Side-chain swaps in a minibinder against a bacterial HicB family protein

Target, a HicB family protein or one domain of it: MAKDLDYYLNLNWTLIEGEDLDFEGNPYHYIEIKEIPSFAFCAKTIEKARENYKKQLKLSLMIMLEEGEEIVEPGQGDDDDEDWESLCPGG

Starting minibinder, 89 residues: SERRAIRRATRESQRRLQEAVERGAPSPAILAVEAAFGRILIERYREELSEDIIETIEEVVEALDNGDADRVEDALDELIDLLIEALEA

Folding the sequences together gives this model.
Amino acid sequence: MAKDLDYYLNLNWTLIEGEDLDFEGNPYHYIEIKEIPSFAFCAKTIEKARENYKKQLKLSLMIMLEEGEEIVEPGQGDDDDEDWESLCPGG
Amino acid sequence: SERRAIRRATRESQRRLQEAVERGAPSPAILAVEAAFGRILIERYREELSEDIIETIEEVVEALDNGDADRVEDALDELIDLLIEALEA
């Protein structure tokens, strides 16, 4: 069974959720994916971010698959670096 | 080509968003950076992008210029749908 876009979309990605304030002091939310450090999605509510980030993830995965970029799966990147992802993202 | 333009725009947008989030920048400021970049991408790739995609990017930029975050979110959602359709074609 080949690993295709649907396979990667249905993985249990490790979401890193955060929040910040806009220029007017209103909360804004973001989602990052531990296994894909170049991914970030922002929305006005965490519920909206959780509901909508998958379309943007689909777009990212389509591009990564087209380029032949290695896609780190949840658990595959589960080595000593996971606590400190910002220093080691495929960079 | 349209596929290359979409790929470059999407990755650059995501990189800028990720960098701004890591710095702790407010999310609307992050989106304002993307609106300014979107204007450059339209000007640069106008001949390679479909009119639907260009119009939707213009809507994102206009909503950001007006400070209408709900409208930005709606337009970005539509833009992502259009980009996916273009890549699947």

The site had two parts. A target helix presented hydrophobic Leu59, Met62 and Ile63 among charged residues, and a neighbouring region of strands and loops presented Phe23, Tyr28, Ala40 and Cys42. Binder helices 1 and 4 lay against the target helix, while helix 2 and the start of helix 4 met the strands.

All structures and changes in binding were computed predictions, and none was measured experimentally. Each mutant was made from, and compared with, the working design, meaning the best design up to that point.

1. Gln18Arg with Pro26Gly gave a better predicted binder, which became the working design. On helix 1, Arg18 kept the glutamine's contact with target Pro37 and added Ser38. Loop position 26 only grazed the target before and after, but nearby binder Ile30 now packed against target Tyr30, Ala40 and Cys42. A more flexible loop may have let helix 2 settle, although this mutant did not separate the swaps.

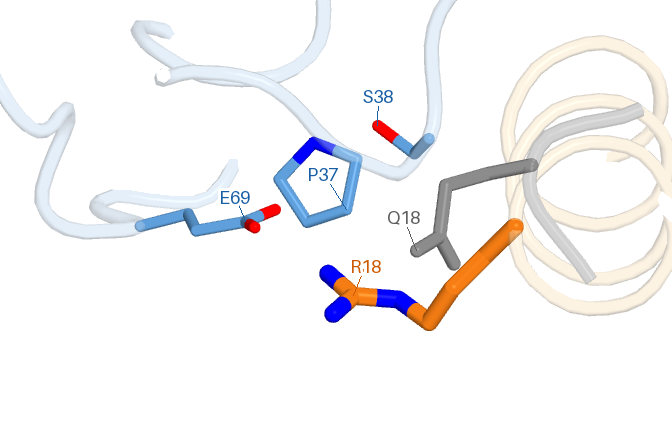
Gln18Arg, with the old side chain in gray, the new one in orange, and target Pro37, Ser38 and Glu69 in blue. Dashes in these pictures mark polar contacts in a single prediction; the text counts only contacts that most of the models share.

2. Ala69Lys made a poorer predicted binder. The alanine, at the start of helix 4, had fitted against target Asp22, Phe23 and Tyr28, with a backbone hydrogen bond to Tyr28. Lysine formed salt bridges with target Asp22 and Glu24 but lost both aromatic neighbours, suggesting that close fit mattered more here than charge pairing.

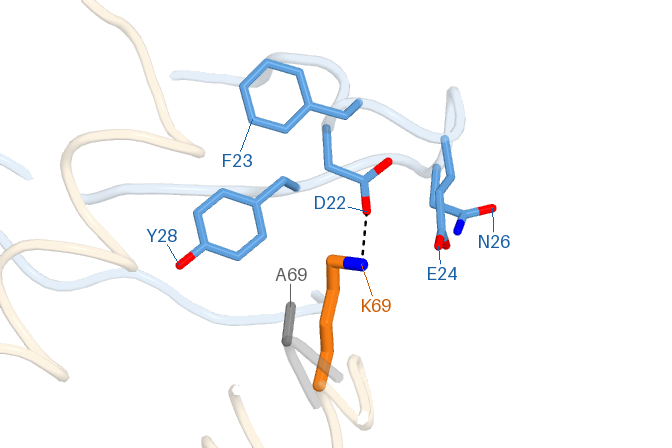
Ala69Lys among target Asp22, Phe23, Glu24 and Tyr28.

3. With Leu17Asp, the design was a poorer predicted binder. The helix 1 leucine had only brushed target Pro37, Ser38 and Ala40, and aspartate stayed near Ser38 alone. Binder Ile30 also left target Tyr30 and Ala40. A charge may have been costly beside this largely nonpolar patch.

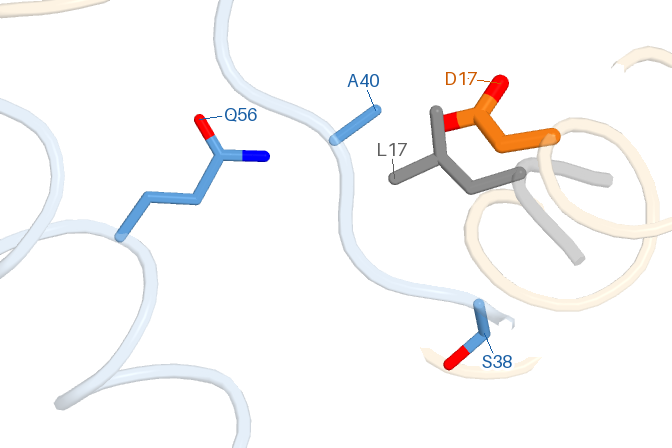
Leu17Asp near target Ser38, Ala40 and Gln56.

4. Arg18Gly and Leu64Asn together produced a poorer predicted binder. Glycine gave up the packing against target Pro37 and Ser38, and the polar asparagine on helix 3 lost the leucine's contact with target Phe23. Either loss could have been responsible, as could glycine's tendency to destabilize helices.

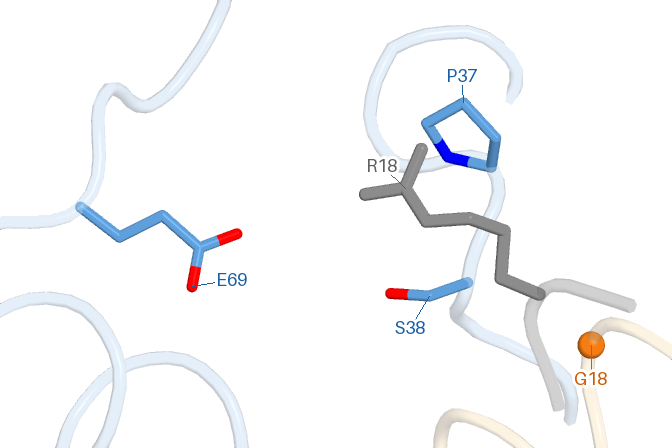
Arg18Gly beside target Pro37, Ser38 and Glu69.

5. The Glu34Ala mutant was a poorer predicted binder. The helix 2 glutamate had hydrogen-bonded to target Gln56, whereas alanine made no lasting contact and the binder shifted on the target. A long polar side chain here may have helped set the binder's position.

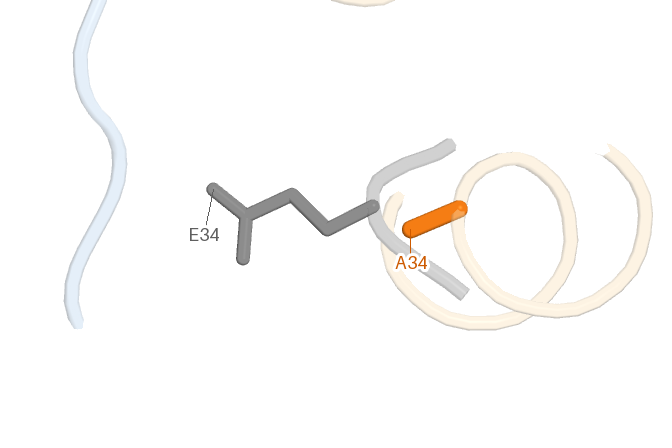
Glu34Ala, with no target residue close enough to be drawn.

6. Pro28Tyr with Phe37Leu left predicted binding about the same, and neither was kept. On helix 2, position 28 traded target Leu21 for Phe23, while position 37 lost a marginal contact with target Leu59. The swaps may each have been neutral or may have offset one another.

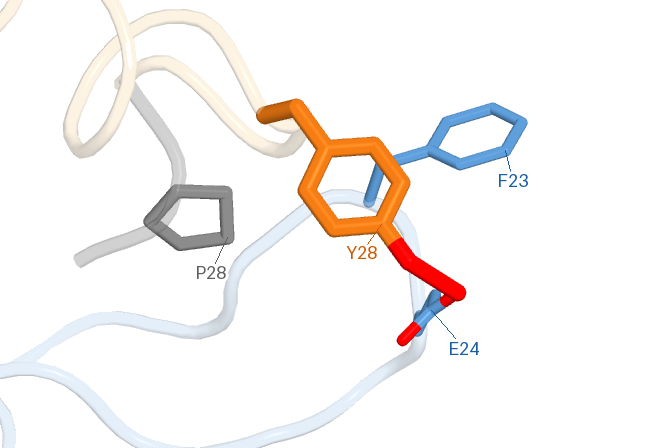
Pro28Tyr beside target Phe23 and Glu24.

7. Pro28Leu yielded a better predicted binder and was carried forward. Proline had rested on target Leu21; leucine lay against Asp22 and Phe23, and binder Ser27 gained a hydrogen bond to the backbone of target Tyr28. Tyrosine had also reached Phe23 in mutant 6, so the advantage perhaps came from leucine's particular fit and the added bond.

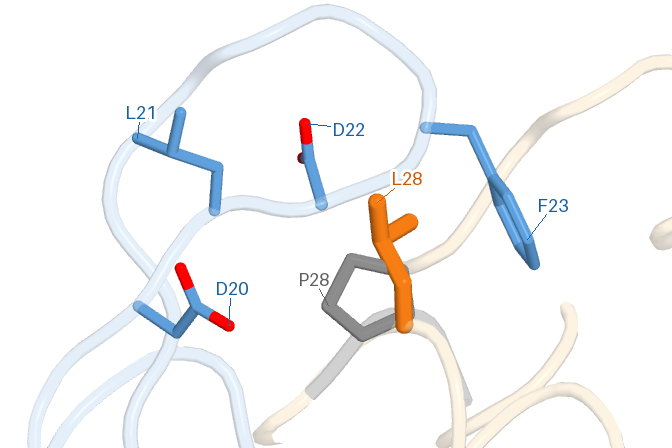
Pro28Leu with target Asp20, Leu21, Asp22 and Phe23.

8. Ser27Tyr resulted in a poorer predicted binder. Serine had tied helix 2 to target Asp20 and Tyr28 through hydrogen bonds involving the backbone. Tyrosine still touched Tyr28 and extended to target Cys42, Ala43 and Lys44, but the original bonds disappeared and the binder moved. The ring was probably too bulky for the serine's place.

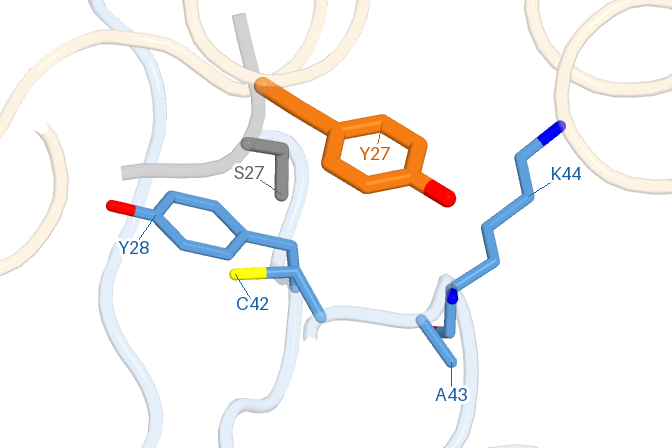
Ser27Tyr with target Tyr28, Cys42, Ala43 and Lys44.

9. Ile84Met gave a far poorer predicted binder. From helix 4, isoleucine had nestled among target Lys55, Lys58, Leu59 and Met62. The mutant could not be placed reliably on the target, so its contacts were unknown. This patch may need the compact, branched shape of isoleucine, which flexible methionine lacks.

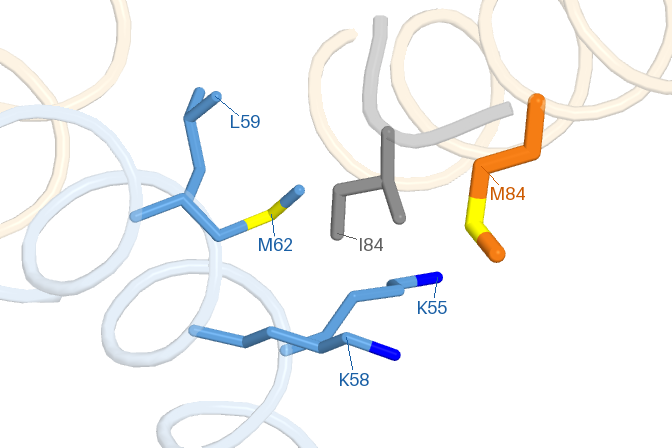
Ile84Met laid onto the working design's pose, with target Lys55, Lys58, Leu59 and Met62.

10. Combining Leu31Gln and Asp74Glu made a poorer predicted binder. Binder Leu31 had covered target Phe23, Tyr28 and Cys42, and binder Asp74 had formed a salt bridge with target Lys48. Neither replacement held a contact, and the binder changed position. Glutamine seemed ill suited to the hydrophobic patch, but its effect was not isolated.

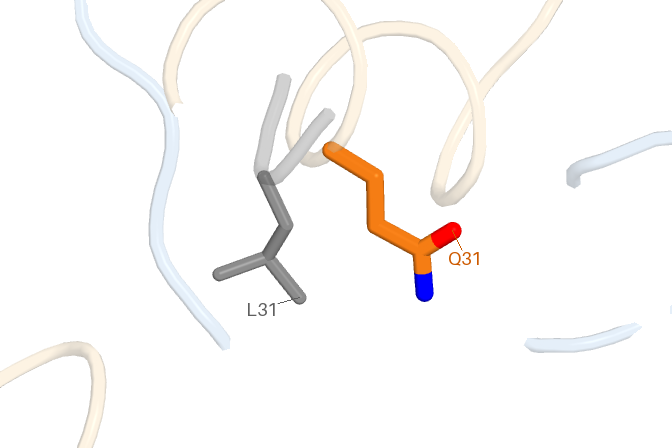
Leu31Gln, with no target residue within drawing distance.

11. After Ile80Val, predicted binding was essentially unchanged, and the working design kept isoleucine. Both side chains packed from helix 4 against target Lys55 and Leu59. Valine is similarly branched and one carbon smaller, and that carbon appeared dispensable.

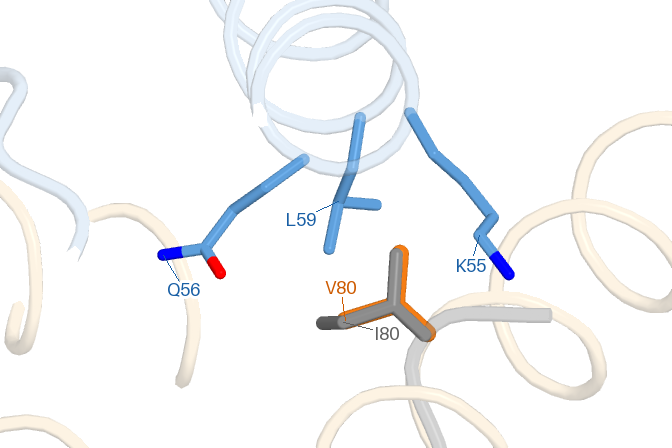
Ile80Val beside target Lys55, Gln56 and Leu59.

12. The mutant carrying Arg3Glu and Glu88Met was a much poorer predicted binder. At the end of helix 4, methionine replaced a salt bridge to target Lys58 with glancing contacts. On helix 1, position 3 lost its slight contact with target Glu66 and took on the same charge as that residue. Weaker charge complementarity was a plausible cause, though neither swap could be singled out.

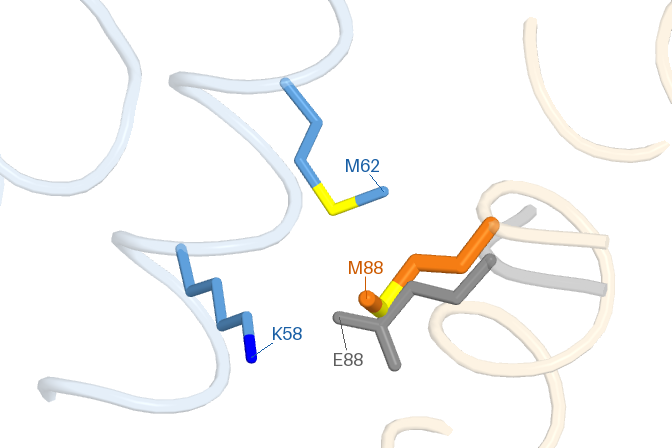
Glu88Met near target Lys58 and Met62.

13. Gln14Met led to a far poorer predicted binder. The helix 1 glutamine had hydrogen-bonded to the backbone of target Ser60. Methionine packed against target Ser38 and Ser60 but could not donate such a bond, and helix 2 lost contacts with target Tyr28 and Tyr30. The polar link may have helped align the wider interface.

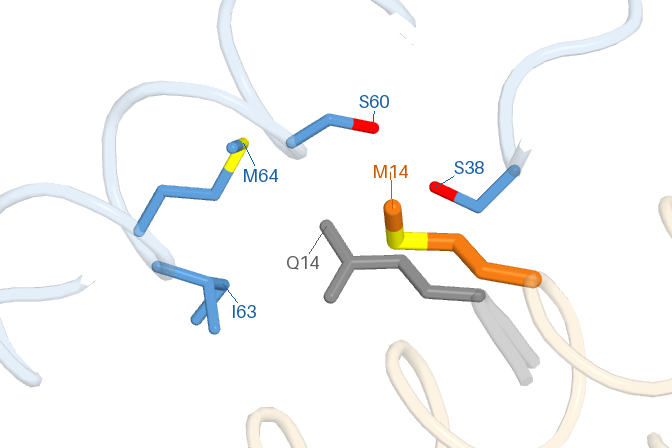
Gln14Met among target Ser38, Ser60, Ile63 and Met64.

14. Val21Ile plus Glu34Arg gave a comparable predicted binder and was not retained. Isoleucine on helix 1 kept target Glu32 and added Ser38 and Ala40. Arginine packed against target Phe41 and hydrogen-bonded to Gln56, which the glutamate only skimmed in this working design. Losses elsewhere, including that of binder Leu31 against target Phe23, may have cancelled these gains.

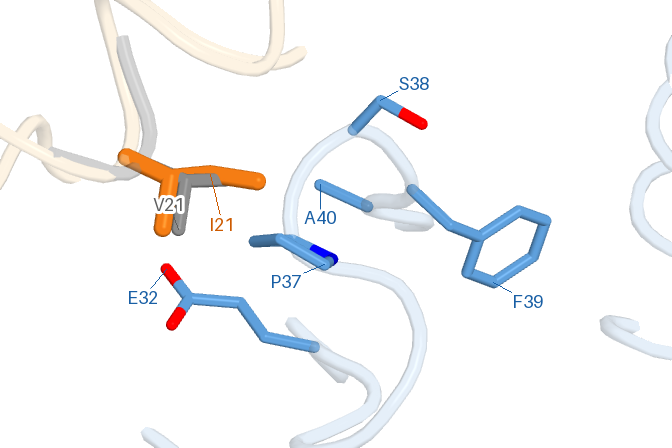
Val21Ile with target Glu32, Ser38 and Ala40.

15. Arg18Ser made the design a poorer predicted binder. Arginine had lain along target Pro37 and Ser38 and paired with Glu69. Serine still touched Ser38 and hydrogen-bonded to the Pro37 backbone, which apparently did not make up for the reach of a longer side chain.

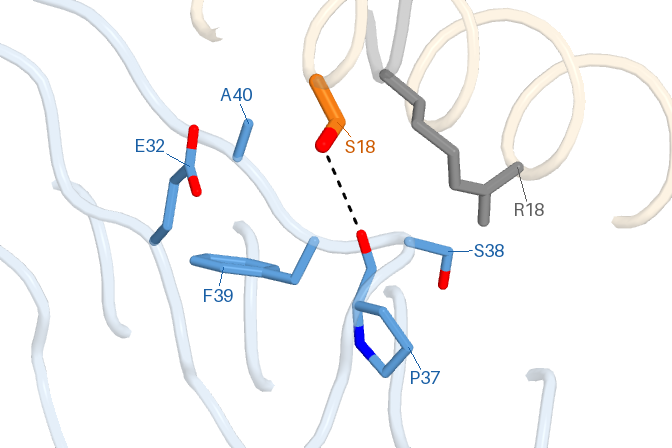
Arg18Ser near target Glu32, Pro37 and Ser38.

16. Leu64Tyr produced a better predicted binder and entered the working design. Both residues packed from helix 3 against target Phe23, and no new contact appeared to explain the gain. An aromatic ring may simply have matched the phenylalanine better.

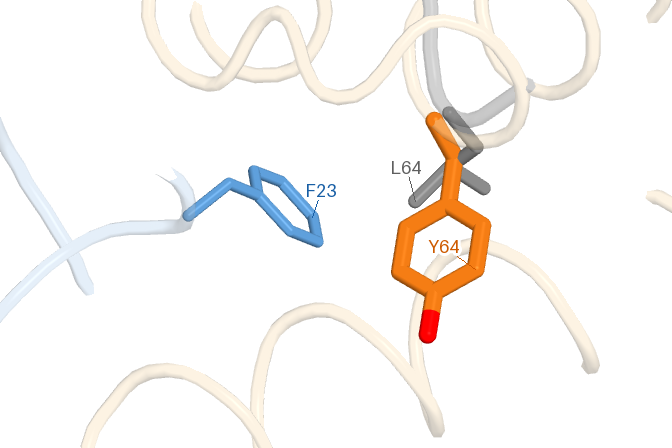
Leu64Tyr beside target Phe23.

17. With Arg11Ala and Leu31Ala, the mutant was a far poorer predicted binder. Binder Arg11 had lain across target Ile63 and Glu67 and formed a salt bridge with Glu69, while binder Leu31 had covered target Phe23, Tyr28 and Cys42. Neither alanine stayed in contact, and the binder shifted. Weakening both parts of the site at once probably accounted for the large drop.

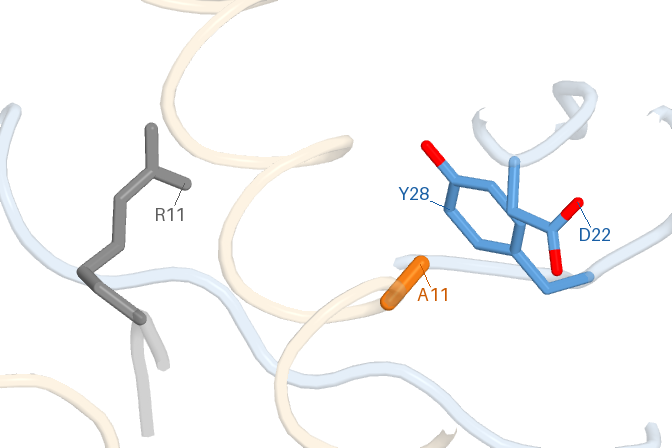
Arg11Ala, with the old binder laid onto the new pose and target Asp22 and Tyr28 drawn.

18. Gln14His with Asp68Met made little difference to predicted binding, and the working design stood. Histidine packed against target Ser38, Ser60 and Met64 and, unlike methionine in mutant 13, still offered a hydrogen bond to Ser60. This was consistent with a need for a polar group at position 14. Loop position 68 remained at the fringe of target Phe23.

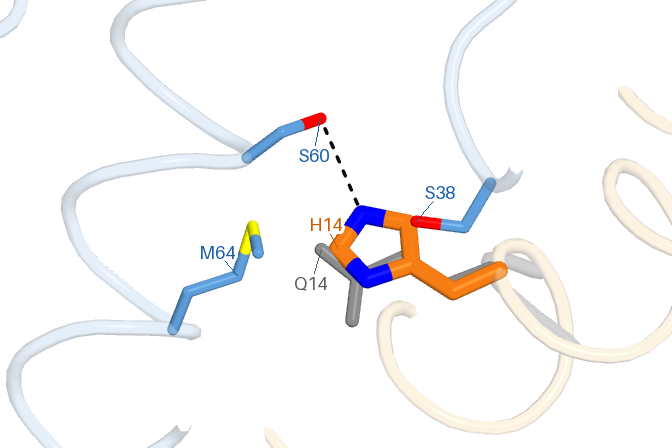
Gln14His among target Ser38, Ser60 and Met64.

19. Arg18Gln, a return to the starting residue, gave an equivalent predicted binder, and arginine stayed. Glutamine packed against target Pro37 and Ser38 just as arginine had, so length seemed to matter more than charge. The result also pointed to Pro26Gly as the likelier source of the gain in mutant 1, although the background had since changed.

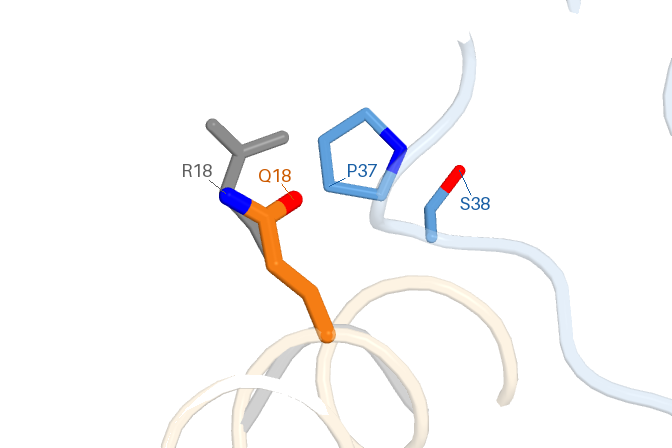
Arg18Gln beside target Pro37 and Ser38.

The best design was mutant 16, which carried Gln18Arg, Pro26Gly, Pro28Leu and Leu64Tyr. It was a far better predicted binder than the starting design, and its interface was modelled with confidence.

Final sequence: SERRAIRRATRESQRRLREAVERGAGSLAILAVEAAFGRILIERYREELSEDIIETIEEVVEAYDNGDADRVEDALDELIDLLIEALEA

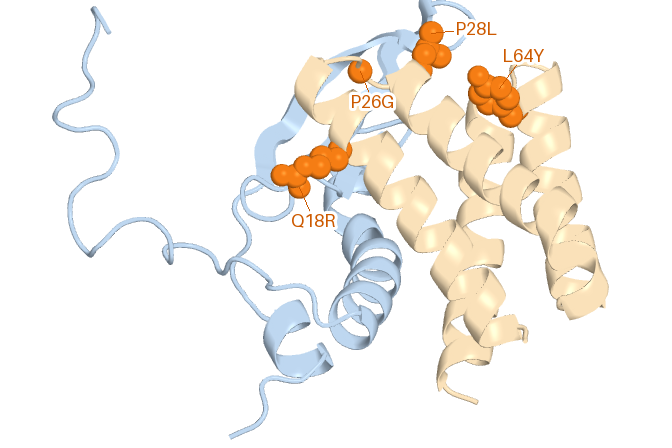
The final complex, with the target in pale blue, the binder in pale orange and the side chains that differ from the start as orange spheres.

On the strand side of the site, the predictions favored hydrophobic cover for target Phe23, Tyr28 and Cys42, supplied by binder Leu28, Ile30, Leu31 and Tyr64. They preferred small residues at binder positions 27 and 69, where backbone hydrogen bonds held the chains close, and probably glycine at 26. Along the target helix, they favored isoleucine at binder position 84 and accepted isoleucine or valine at 80. Complementary charges surrounded this core: binder Asp77, Asp81 and Glu88 faced target Lys55 and Lys58, and binder Arg7 and Arg11 faced target Glu67 and Glu69, although none of these binder residues was swapped alone.

The predictions also favored a hydrogen-bonding partner for target Ser60 at binder position 14, and long polar side chains at 18 and 34. They disfavored methionine at binder positions 14 and 84, bulk at 27 and 69, and aspartate at 17. Extra contacts were no guarantee of better predicted binding, particularly when they displaced close packing or an existing hydrogen bond.